The target was Immunity protein 35 from Streptomyces, or possibly one domain of it. Its site comprised a strand, the flanking loops and a helix.

Target sequence: MSTVPMQNDDSGAAGSGRFEEELRAMVVELAPRQFAVVQVWEAGDGELDGCVAAWGTVYEDGRTQVSGADGASRLVLGSPERAVWWFGRETGVTARLVWLAAPERTAAA

Starting minibinder, 76 residues: SYRFKEVPAEGARVFRKDLPELGITVLITYDRGGNVVISARDEADRLVHIVADSPEELASDEAIDAVTDEVLRLLQ

Predicted starting complex, target first:
């Protein structure tokens, strides 16, 4: 006979779930901005072509880290704009930053 | 501390340090636009670049040594 089911009323478990929500919120609040560096050029037929040249992260102080999509190169820069300079230094190539969406904050349940 | 030697280069001043026990070459490049890049390459053709915002960031031996240490660390 089971008239009172085992409830998930353990306050430790509820505290653990709330702690996890607080950790997630902290991560979202502190997360650095992330971006891709894309290169664009004119193809032989006059159409624009492009590729993802690199992935990057910028921190609140402006320090920027970039990894080339080829897996062989890494860059440390003073700002994301320096990545545009680096990847756009060849004649005929335009570099742009494409910012990734920031993590969305989730309302506490 | 690292001892770089200037090497012949077109359009830039380039300084080189070889670290043969590590199989690594380090370059410092000062281009005409005022850009300064410290680069390291190992025998597997892995590359790390640190781009300074200005030559002033590398005006002392201590600054050069610190950035060289960082580029070597990033190769690992």
């Amino acid at each position: 006979m089971s008239t009172v089911p085992m409830q998930n009323d353990d306050s430790g478990a509820a505290g653990s779930g709330r702690f996890e929500e607080e950790l997630r919120a902290m991560v979202v609040e502190l997360a650095p901005r992330q971006f891709a560096v894309v290169q664009v050029w004119e193809a032989g037929d006059g159409e624009l072509d492009g590729c993802v040249a690199a992935w990057g992260t910028v921190y609140e102080d402006g320090r920027t880290q970039v990894s080339g999509a080829d897996g062989a190169s890494r860059l440390v820069l003073g700002s994301p704009e320096r990545a545009v300079w680096w990847f756009g230094r060849e004649t005929g190539v335009t570099a742009r930053l494409v910012w990734l969406a920031a993590p969305e904050r989730t309302a506490a349940a | 501390s690292y001892r770089f030697k200037e090497v012949p280069a077109e359009g830039a001043r380039v300084f080189r340090k070889d670290l043969p026990e590590l199989g690594i070459t380090v370059l410092i490049t000062y281009d005409r636009g005022g850009n300064v890049v410290i680069s390291a390459r190992d025998e597997a053709d892995r590359l790390v670049h640190i781009v300074a915002d200005s030559p002033e960031e590398l005006a002392s031996d201590e600054a050069i040594d610190a950035v060289t240490d960082e580029v070597l660390r990033l190769l690992q």

The binder's fourth strand paired with the target strand, Ser73 to Leu77, while binder side chains met Arg82, Trp85 and Trp86 of the target helix. All structures and binding outcomes here were computed, with no affinity measurements behind them.

## Mutant 1

Tyrosine in place of Leu47 gave a far better predicted binder, which became the template for further mutation. Both fourth-strand residues made backbone hydrogen bonds to target Ala72 and Arg74 and rested against Ser73. Binder Val37 gained contact with target Trp85 while Val51 lost target Trp86, shifts that did not readily explain the gain.

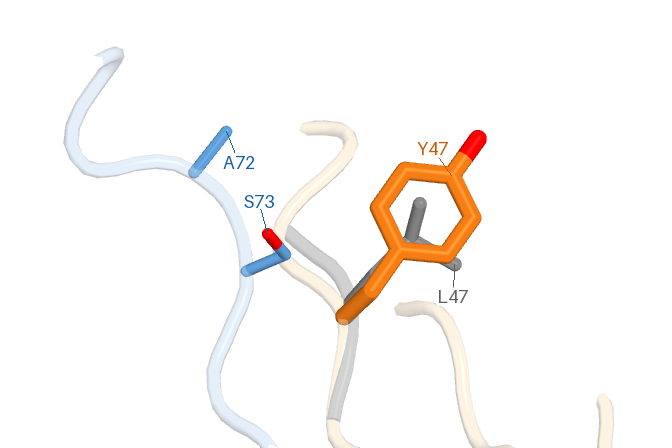
Tyrosine (orange) in place of Leu47 (gray), with target Ala72 and Ser73 (blue). These views use one predicted model apiece and draw its polar contacts as dashes; a bond that most other predictions lack is treated as absent in the text.

## Mutant 2

Asparagine in place of Asp31 greatly reduced predicted binding. The second-strand aspartate had only grazed target Trp85, yet the mutant could not be placed reliably on the target. So slight a contact left the loss unexplained.

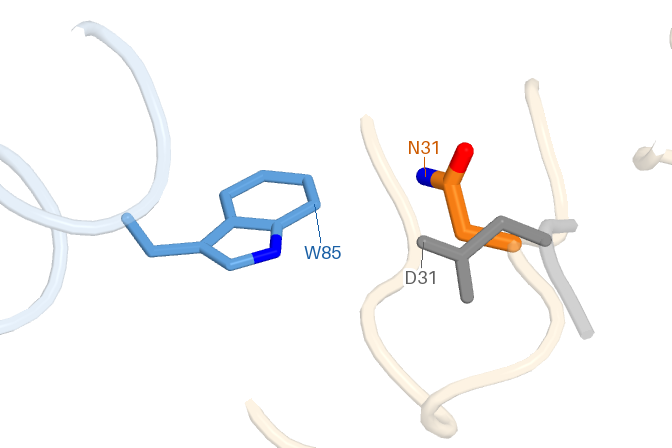
Asparagine in place of Asp31, with target Trp85.

## Mutant 3

Isoleucine in place of Val48 and valine in place of Ile50 left predicted binding essentially unchanged. Ile48 made fuller contact with target Arg74, and Val50 still lay against target Val76. These similar branched side chains apparently served equally well, and the template was kept.

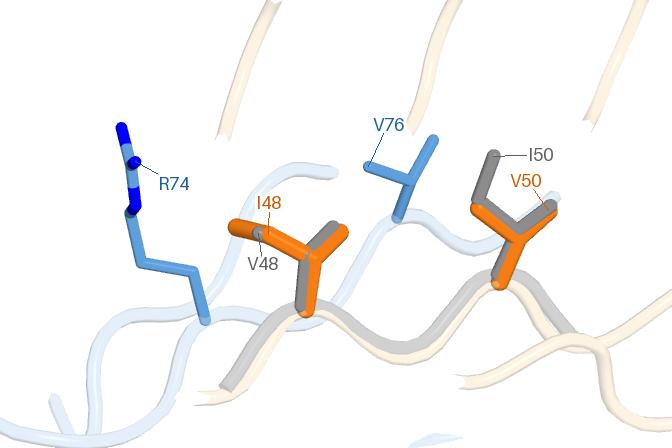
Isoleucine in place of Val48 and valine in place of Ile50, with target Arg74 and Val76.

## Mutant 4

Glutamate in place of Asp31, leucine in place of Val51, alanine in place of Asp53 and histidine in place of Glu70 were computed to be strongly unfavorable. No dependable complex emerged. Val51 had nestled against target Leu77 and Trp85, where leucine perhaps fitted poorly, but its effect was not isolated.

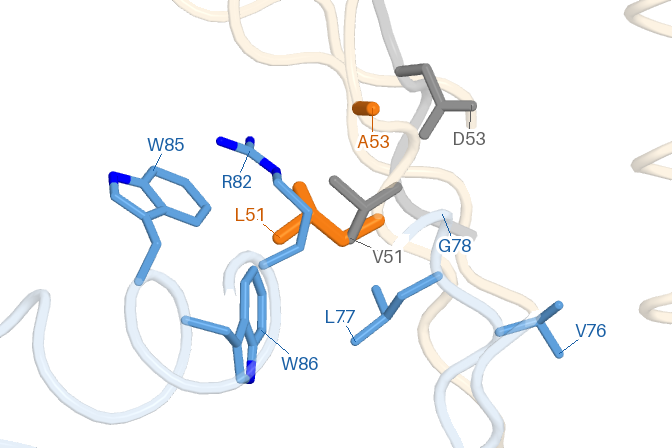
Leucine in place of Val51 and alanine in place of Asp53, with target Leu77, Gly78 and Trp85.

## Mutant 5

Glutamate in place of Asn35, glutamine in place of Tyr47, histidine in place of Glu70 and aspartate in place of Leu74 made a much poorer predicted binder. Glu35 formed a salt bridge with target Arg82 where asparagine had hydrogen-bonded, and Gln47 and Asp74 preserved the backbone bonds. The contacts did not account for the decline.

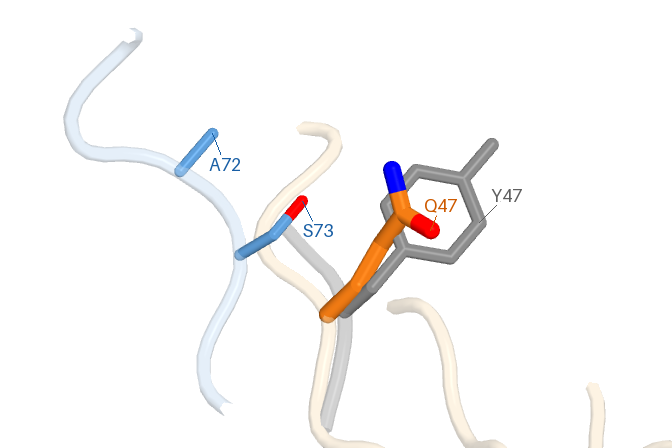
Glutamine in place of Tyr47, with target Ala72 and Ser73.

## Mutant 6

With leucine in place of Asn35, phenylalanine in place of both Tyr47 and His49, and leucine in place of Ala52, the mutant was predicted to bind far more weakly. Its placement was uncertain. Asn35 had hydrogen-bonded to target Arg82, and His49 had lain against target Leu75 and Trp86, so losing these polar side chains may have contributed.

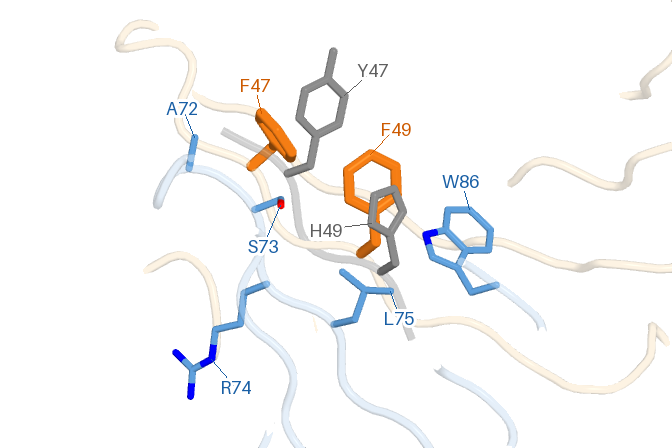
Phenylalanine in place of Tyr47 and His49, with target Ser73, Leu75 and Trp86.

## Mutant 7

Glutamate in place of Val48 and tyrosine in place of Asp53 sharply reduced predicted binding. The original residues had only brushed target Arg74 and Gly78, respectively, and the mutant yielded no convincing complex. Valine favors strands, so its loss possibly unsettled the pairing.

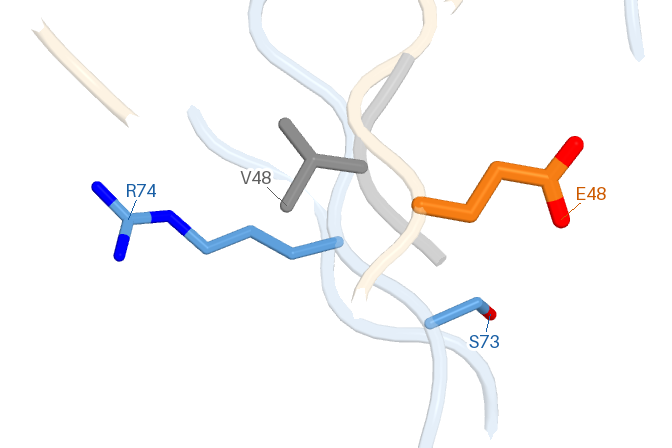
Glutamate in place of Val48, with target Ser73 and Arg74.

## Mutant 8

Tyrosine in place of Ile50 and glutamate in place of Leu74 improved predicted binding. Tyr50 maintained the contact with target Val76. On the binder helix, Glu74 kept the backbone hydrogen bond to target Arg74 and added a salt bridge, while binder Val51 and Ala52 engaged the target helix more fully. Charge pairing or closer packing may have helped, and both mutations entered the template.

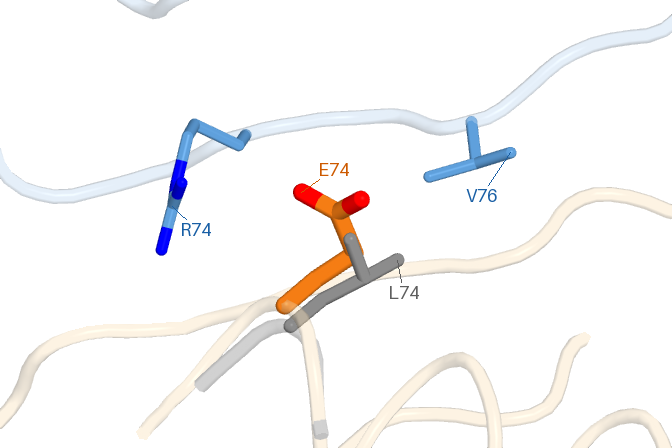
Glutamate in place of binder Leu74, with target Arg74 and Val76.

## Mutant 9

Threonine in place of Asp31 was computed to be about neutral and was not retained. It made fuller contact with target Trp85 than aspartate had. Since threonine is also uncharged, loss of charge alone seemed unlikely to explain the earlier asparagine result.

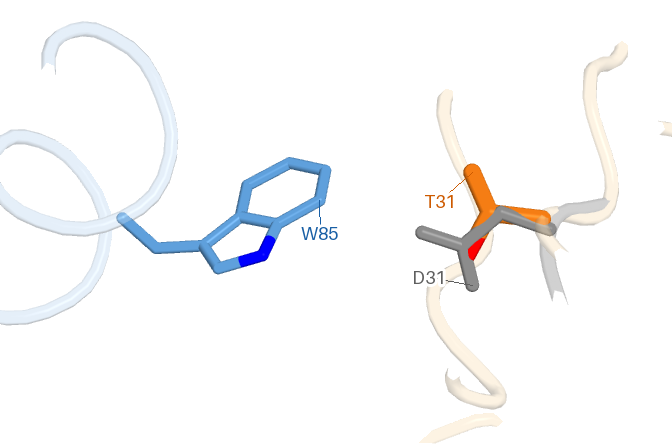
Threonine in place of Asp31, with target Trp85.

## Mutant 10

Arginine in place of Tyr30, glycine in place of Asp45, alanine in place of Tyr47 and leucine in place of Glu74 produced a better predicted binder, the next template. Ala47 lost contact with target Ser73 but kept both backbone bonds, suggesting that the ring was dispensable here. Binder Leu74 lay against target Arg74, replacing the salt bridge with packing. Positions 30 and 45 made little or no contact before or after, and no single mutation could be credited.

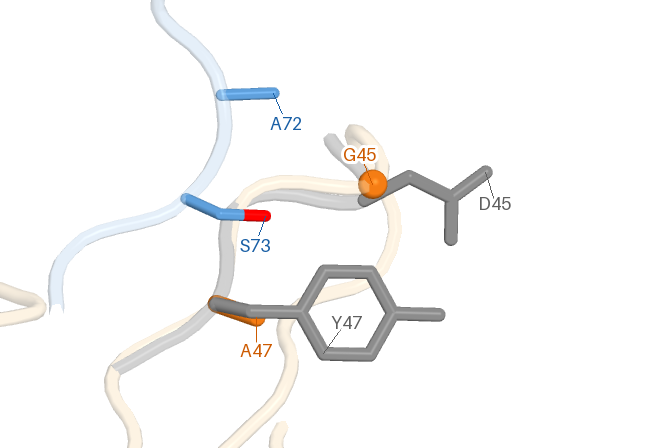
Alanine in place of Tyr47 and glycine in place of Asp45, with target Ala72 and Ser73.

## Mutant 11

Threonine in place of Ala47, arginine in place of His49, isoleucine in place of Tyr50 and asparagine in place of Asp53 were computed to be highly unfavorable. No trustworthy arrangement was found. A long, charged arginine may have been ill suited to histidine's place against target Leu75 and Trp86, although the other mutations could have contributed.

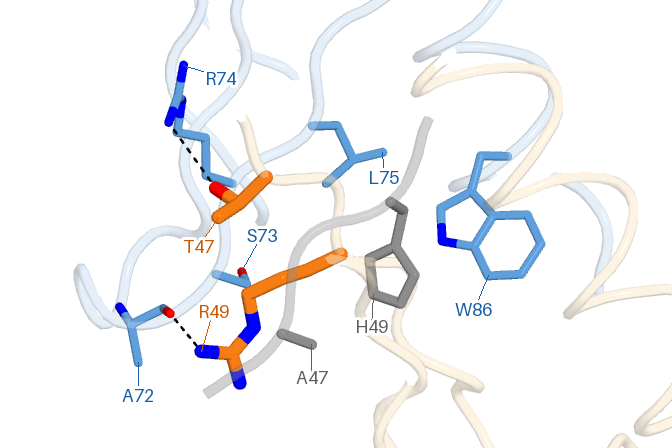
Arginine in place of His49 and threonine in place of Ala47, with target Ala72, Leu75 and Trp86.

## Mutant 12

With asparagine in place of Asp31, serine in place of Asn35 and lysine in place of both Val51 and Leu74, predicted binding was greatly reduced. The complex could not be modelled with confidence. Val51 and Leu74 had touched target Arg82 and Arg74, respectively, which might repel lysines, but Asn31 had already been unfavorable alone.

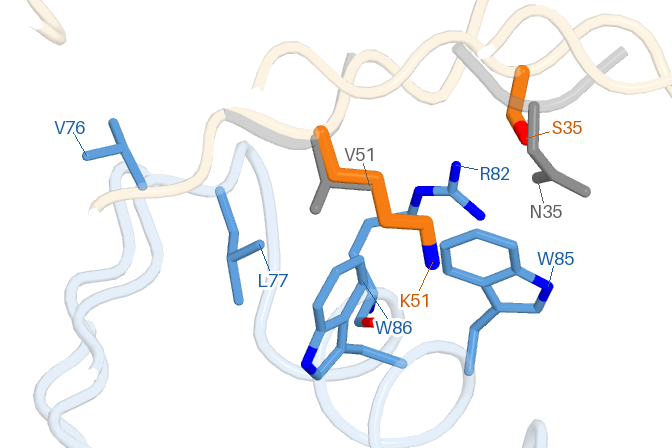
Lysine in place of Val51 and serine in place of Asn35, overlaid on the template's pose, with target Leu77, Arg82 and Trp85.

## Mutant 13

Leucine in place of Asn35, now alone, gave a poorer predicted binder. This third-strand position still touched target Trp85 but lost its hydrogen bond to target Arg82. A new backbone bond from binder Asp53 to that arginine apparently did not compensate.

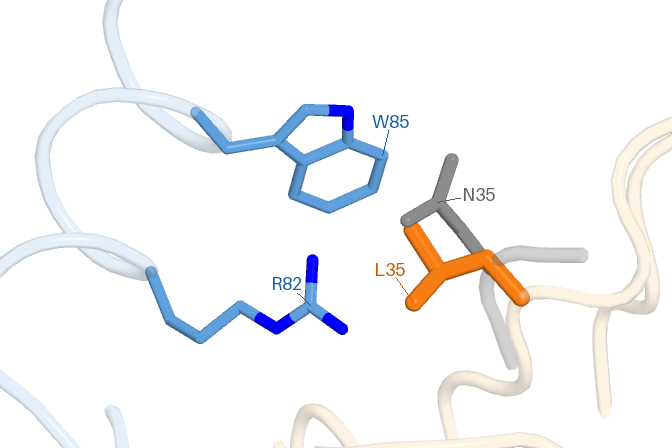
Leucine in place of Asn35, with target Arg82 and Trp85.

## Mutant 14

Proline in place of Glu10, valine in place of Ala40, isoleucine in place of Val51 and leucine in place of Val71 left predicted binding about the same. Ile51, also branched and nonpolar, reproduced valine's contacts with target Leu77, Arg82, Trp85 and Trp86. Leu71 just reached target Val76, the other two made no lasting contact, and the template stood.

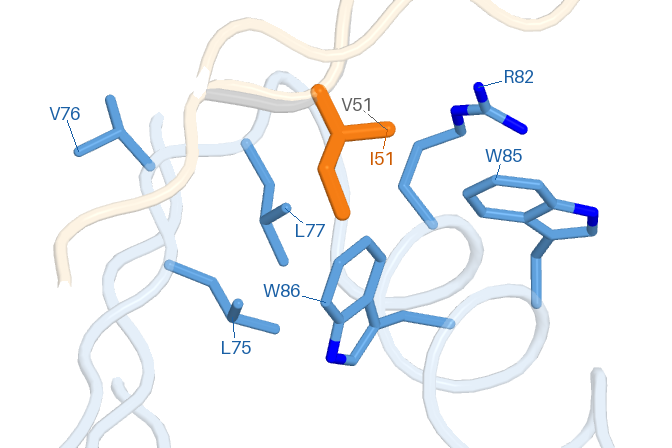
Isoleucine in place of Val51, with target Leu77, Arg82, Trp85 and Trp86.

## Mutant 15

The mutant with methionine in place of Val48 and glutamate in place of Val51 was predicted to bind much more weakly. Met48 settled against target Arg74 and Val76. Glu51 formed a salt bridge with target Arg82 but lost both tryptophans, and binder Asn35 lost its hold on target Arg82 and Trp85. A charge probably disrupted this largely nonpolar cluster, though methionine's share was unknown.

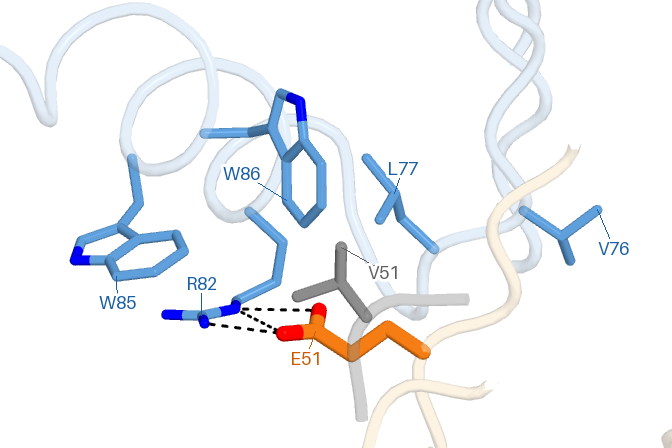
Glutamate in place of Val51, with target Arg82, Trp85 and Trp86.

## Mutant 16

Glutamine in place of Val48 and leucine in place of Tyr50 made a far poorer predicted binder. Val48 had skimmed target Arg74 and Val76, and Tyr50 had rested on the latter. The mutant had no well-defined placement, perhaps because both replacements favor strands less.

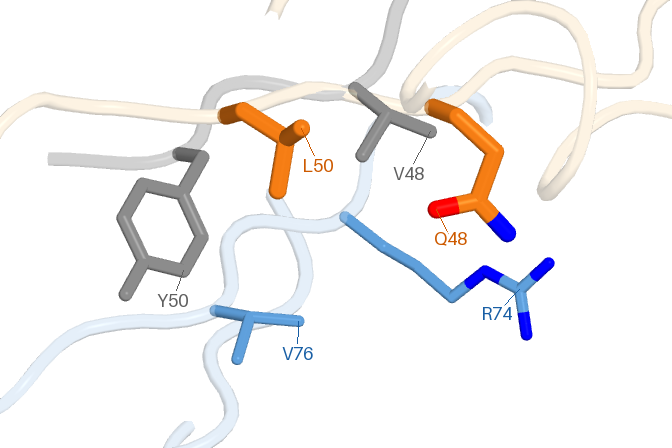
Glutamine in place of Val48 and leucine in place of Tyr50, with target Arg74 and Val76.

## Mutant 17

Tyrosine in place of both Val48 and His49 was computed to be very unfavorable. Tyr48 pressed against target Arg74 and Val76, and Tyr49 added target Ser73 to histidine's contacts. However, binder Leu74 lost its backbone bond to target Arg74, suggesting that the larger rings crowded the interface.

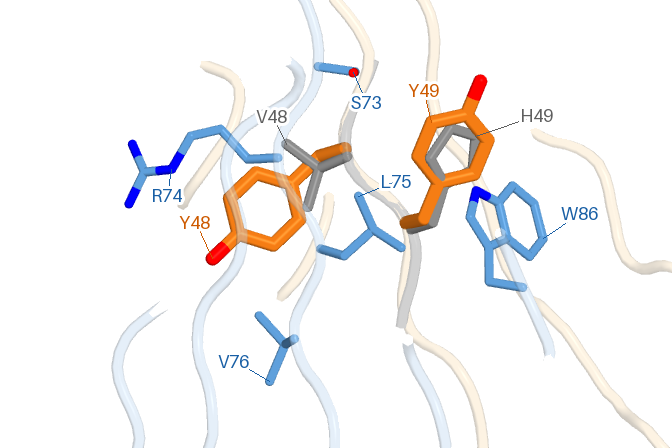
Tyrosine in place of Val48 and His49, with target Ser73 to Val76 and Trp86.

## The design and its interface

Mutant 10 was the best overall, a far better predicted binder than the start. It carried Arg30, Gly45, Ala47 and Tyr50, with binder position 74 back at leucine.

Final sequence: SYRFKEVPAEGARVFRKDLPELGITVLITRDRGGNVVISARDEAGRAVHYVADSPEELASDEAIDAVTDEVLRLLQ

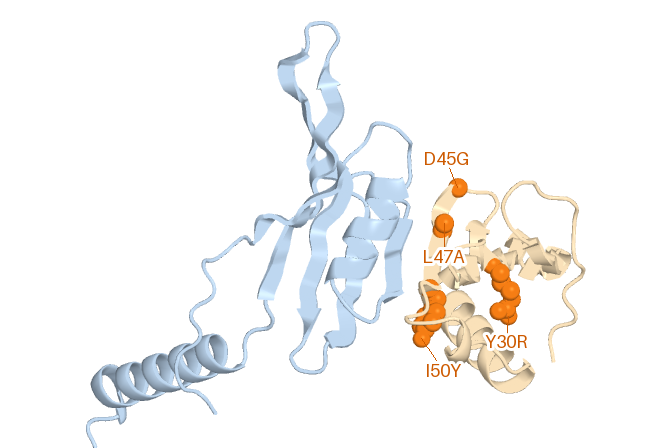
The final complex, with the target pale blue, the binder pale orange and side chains differing from the start as orange spheres.

The predictions favored a binder strand whose positions 47, 49 and 51 formed backbone bonds with target Ala72, Arg74 and Val76. Among side chains, they favored valine or isoleucine at 51, against target Leu77 and the tryptophans, and a hydrogen-bonding asparagine at 35, facing target Arg82. Binder Val37 and His49 completed the packing around the tryptophans, while the backbones of Ala52 and Leu74 held target Arg82 and Arg74, respectively. Tyrosine or alanine served at 47, valine or isoleucine at 48, tyrosine, isoleucine or valine at 50, and leucine or glutamate at 74.

The predictions argued against asparagine at 31 and leucine at 35. Less certainly, because these mutations came in combinations, they also disfavored charge at 51, replacement of His49, and long, polar or aromatic side chains at 48.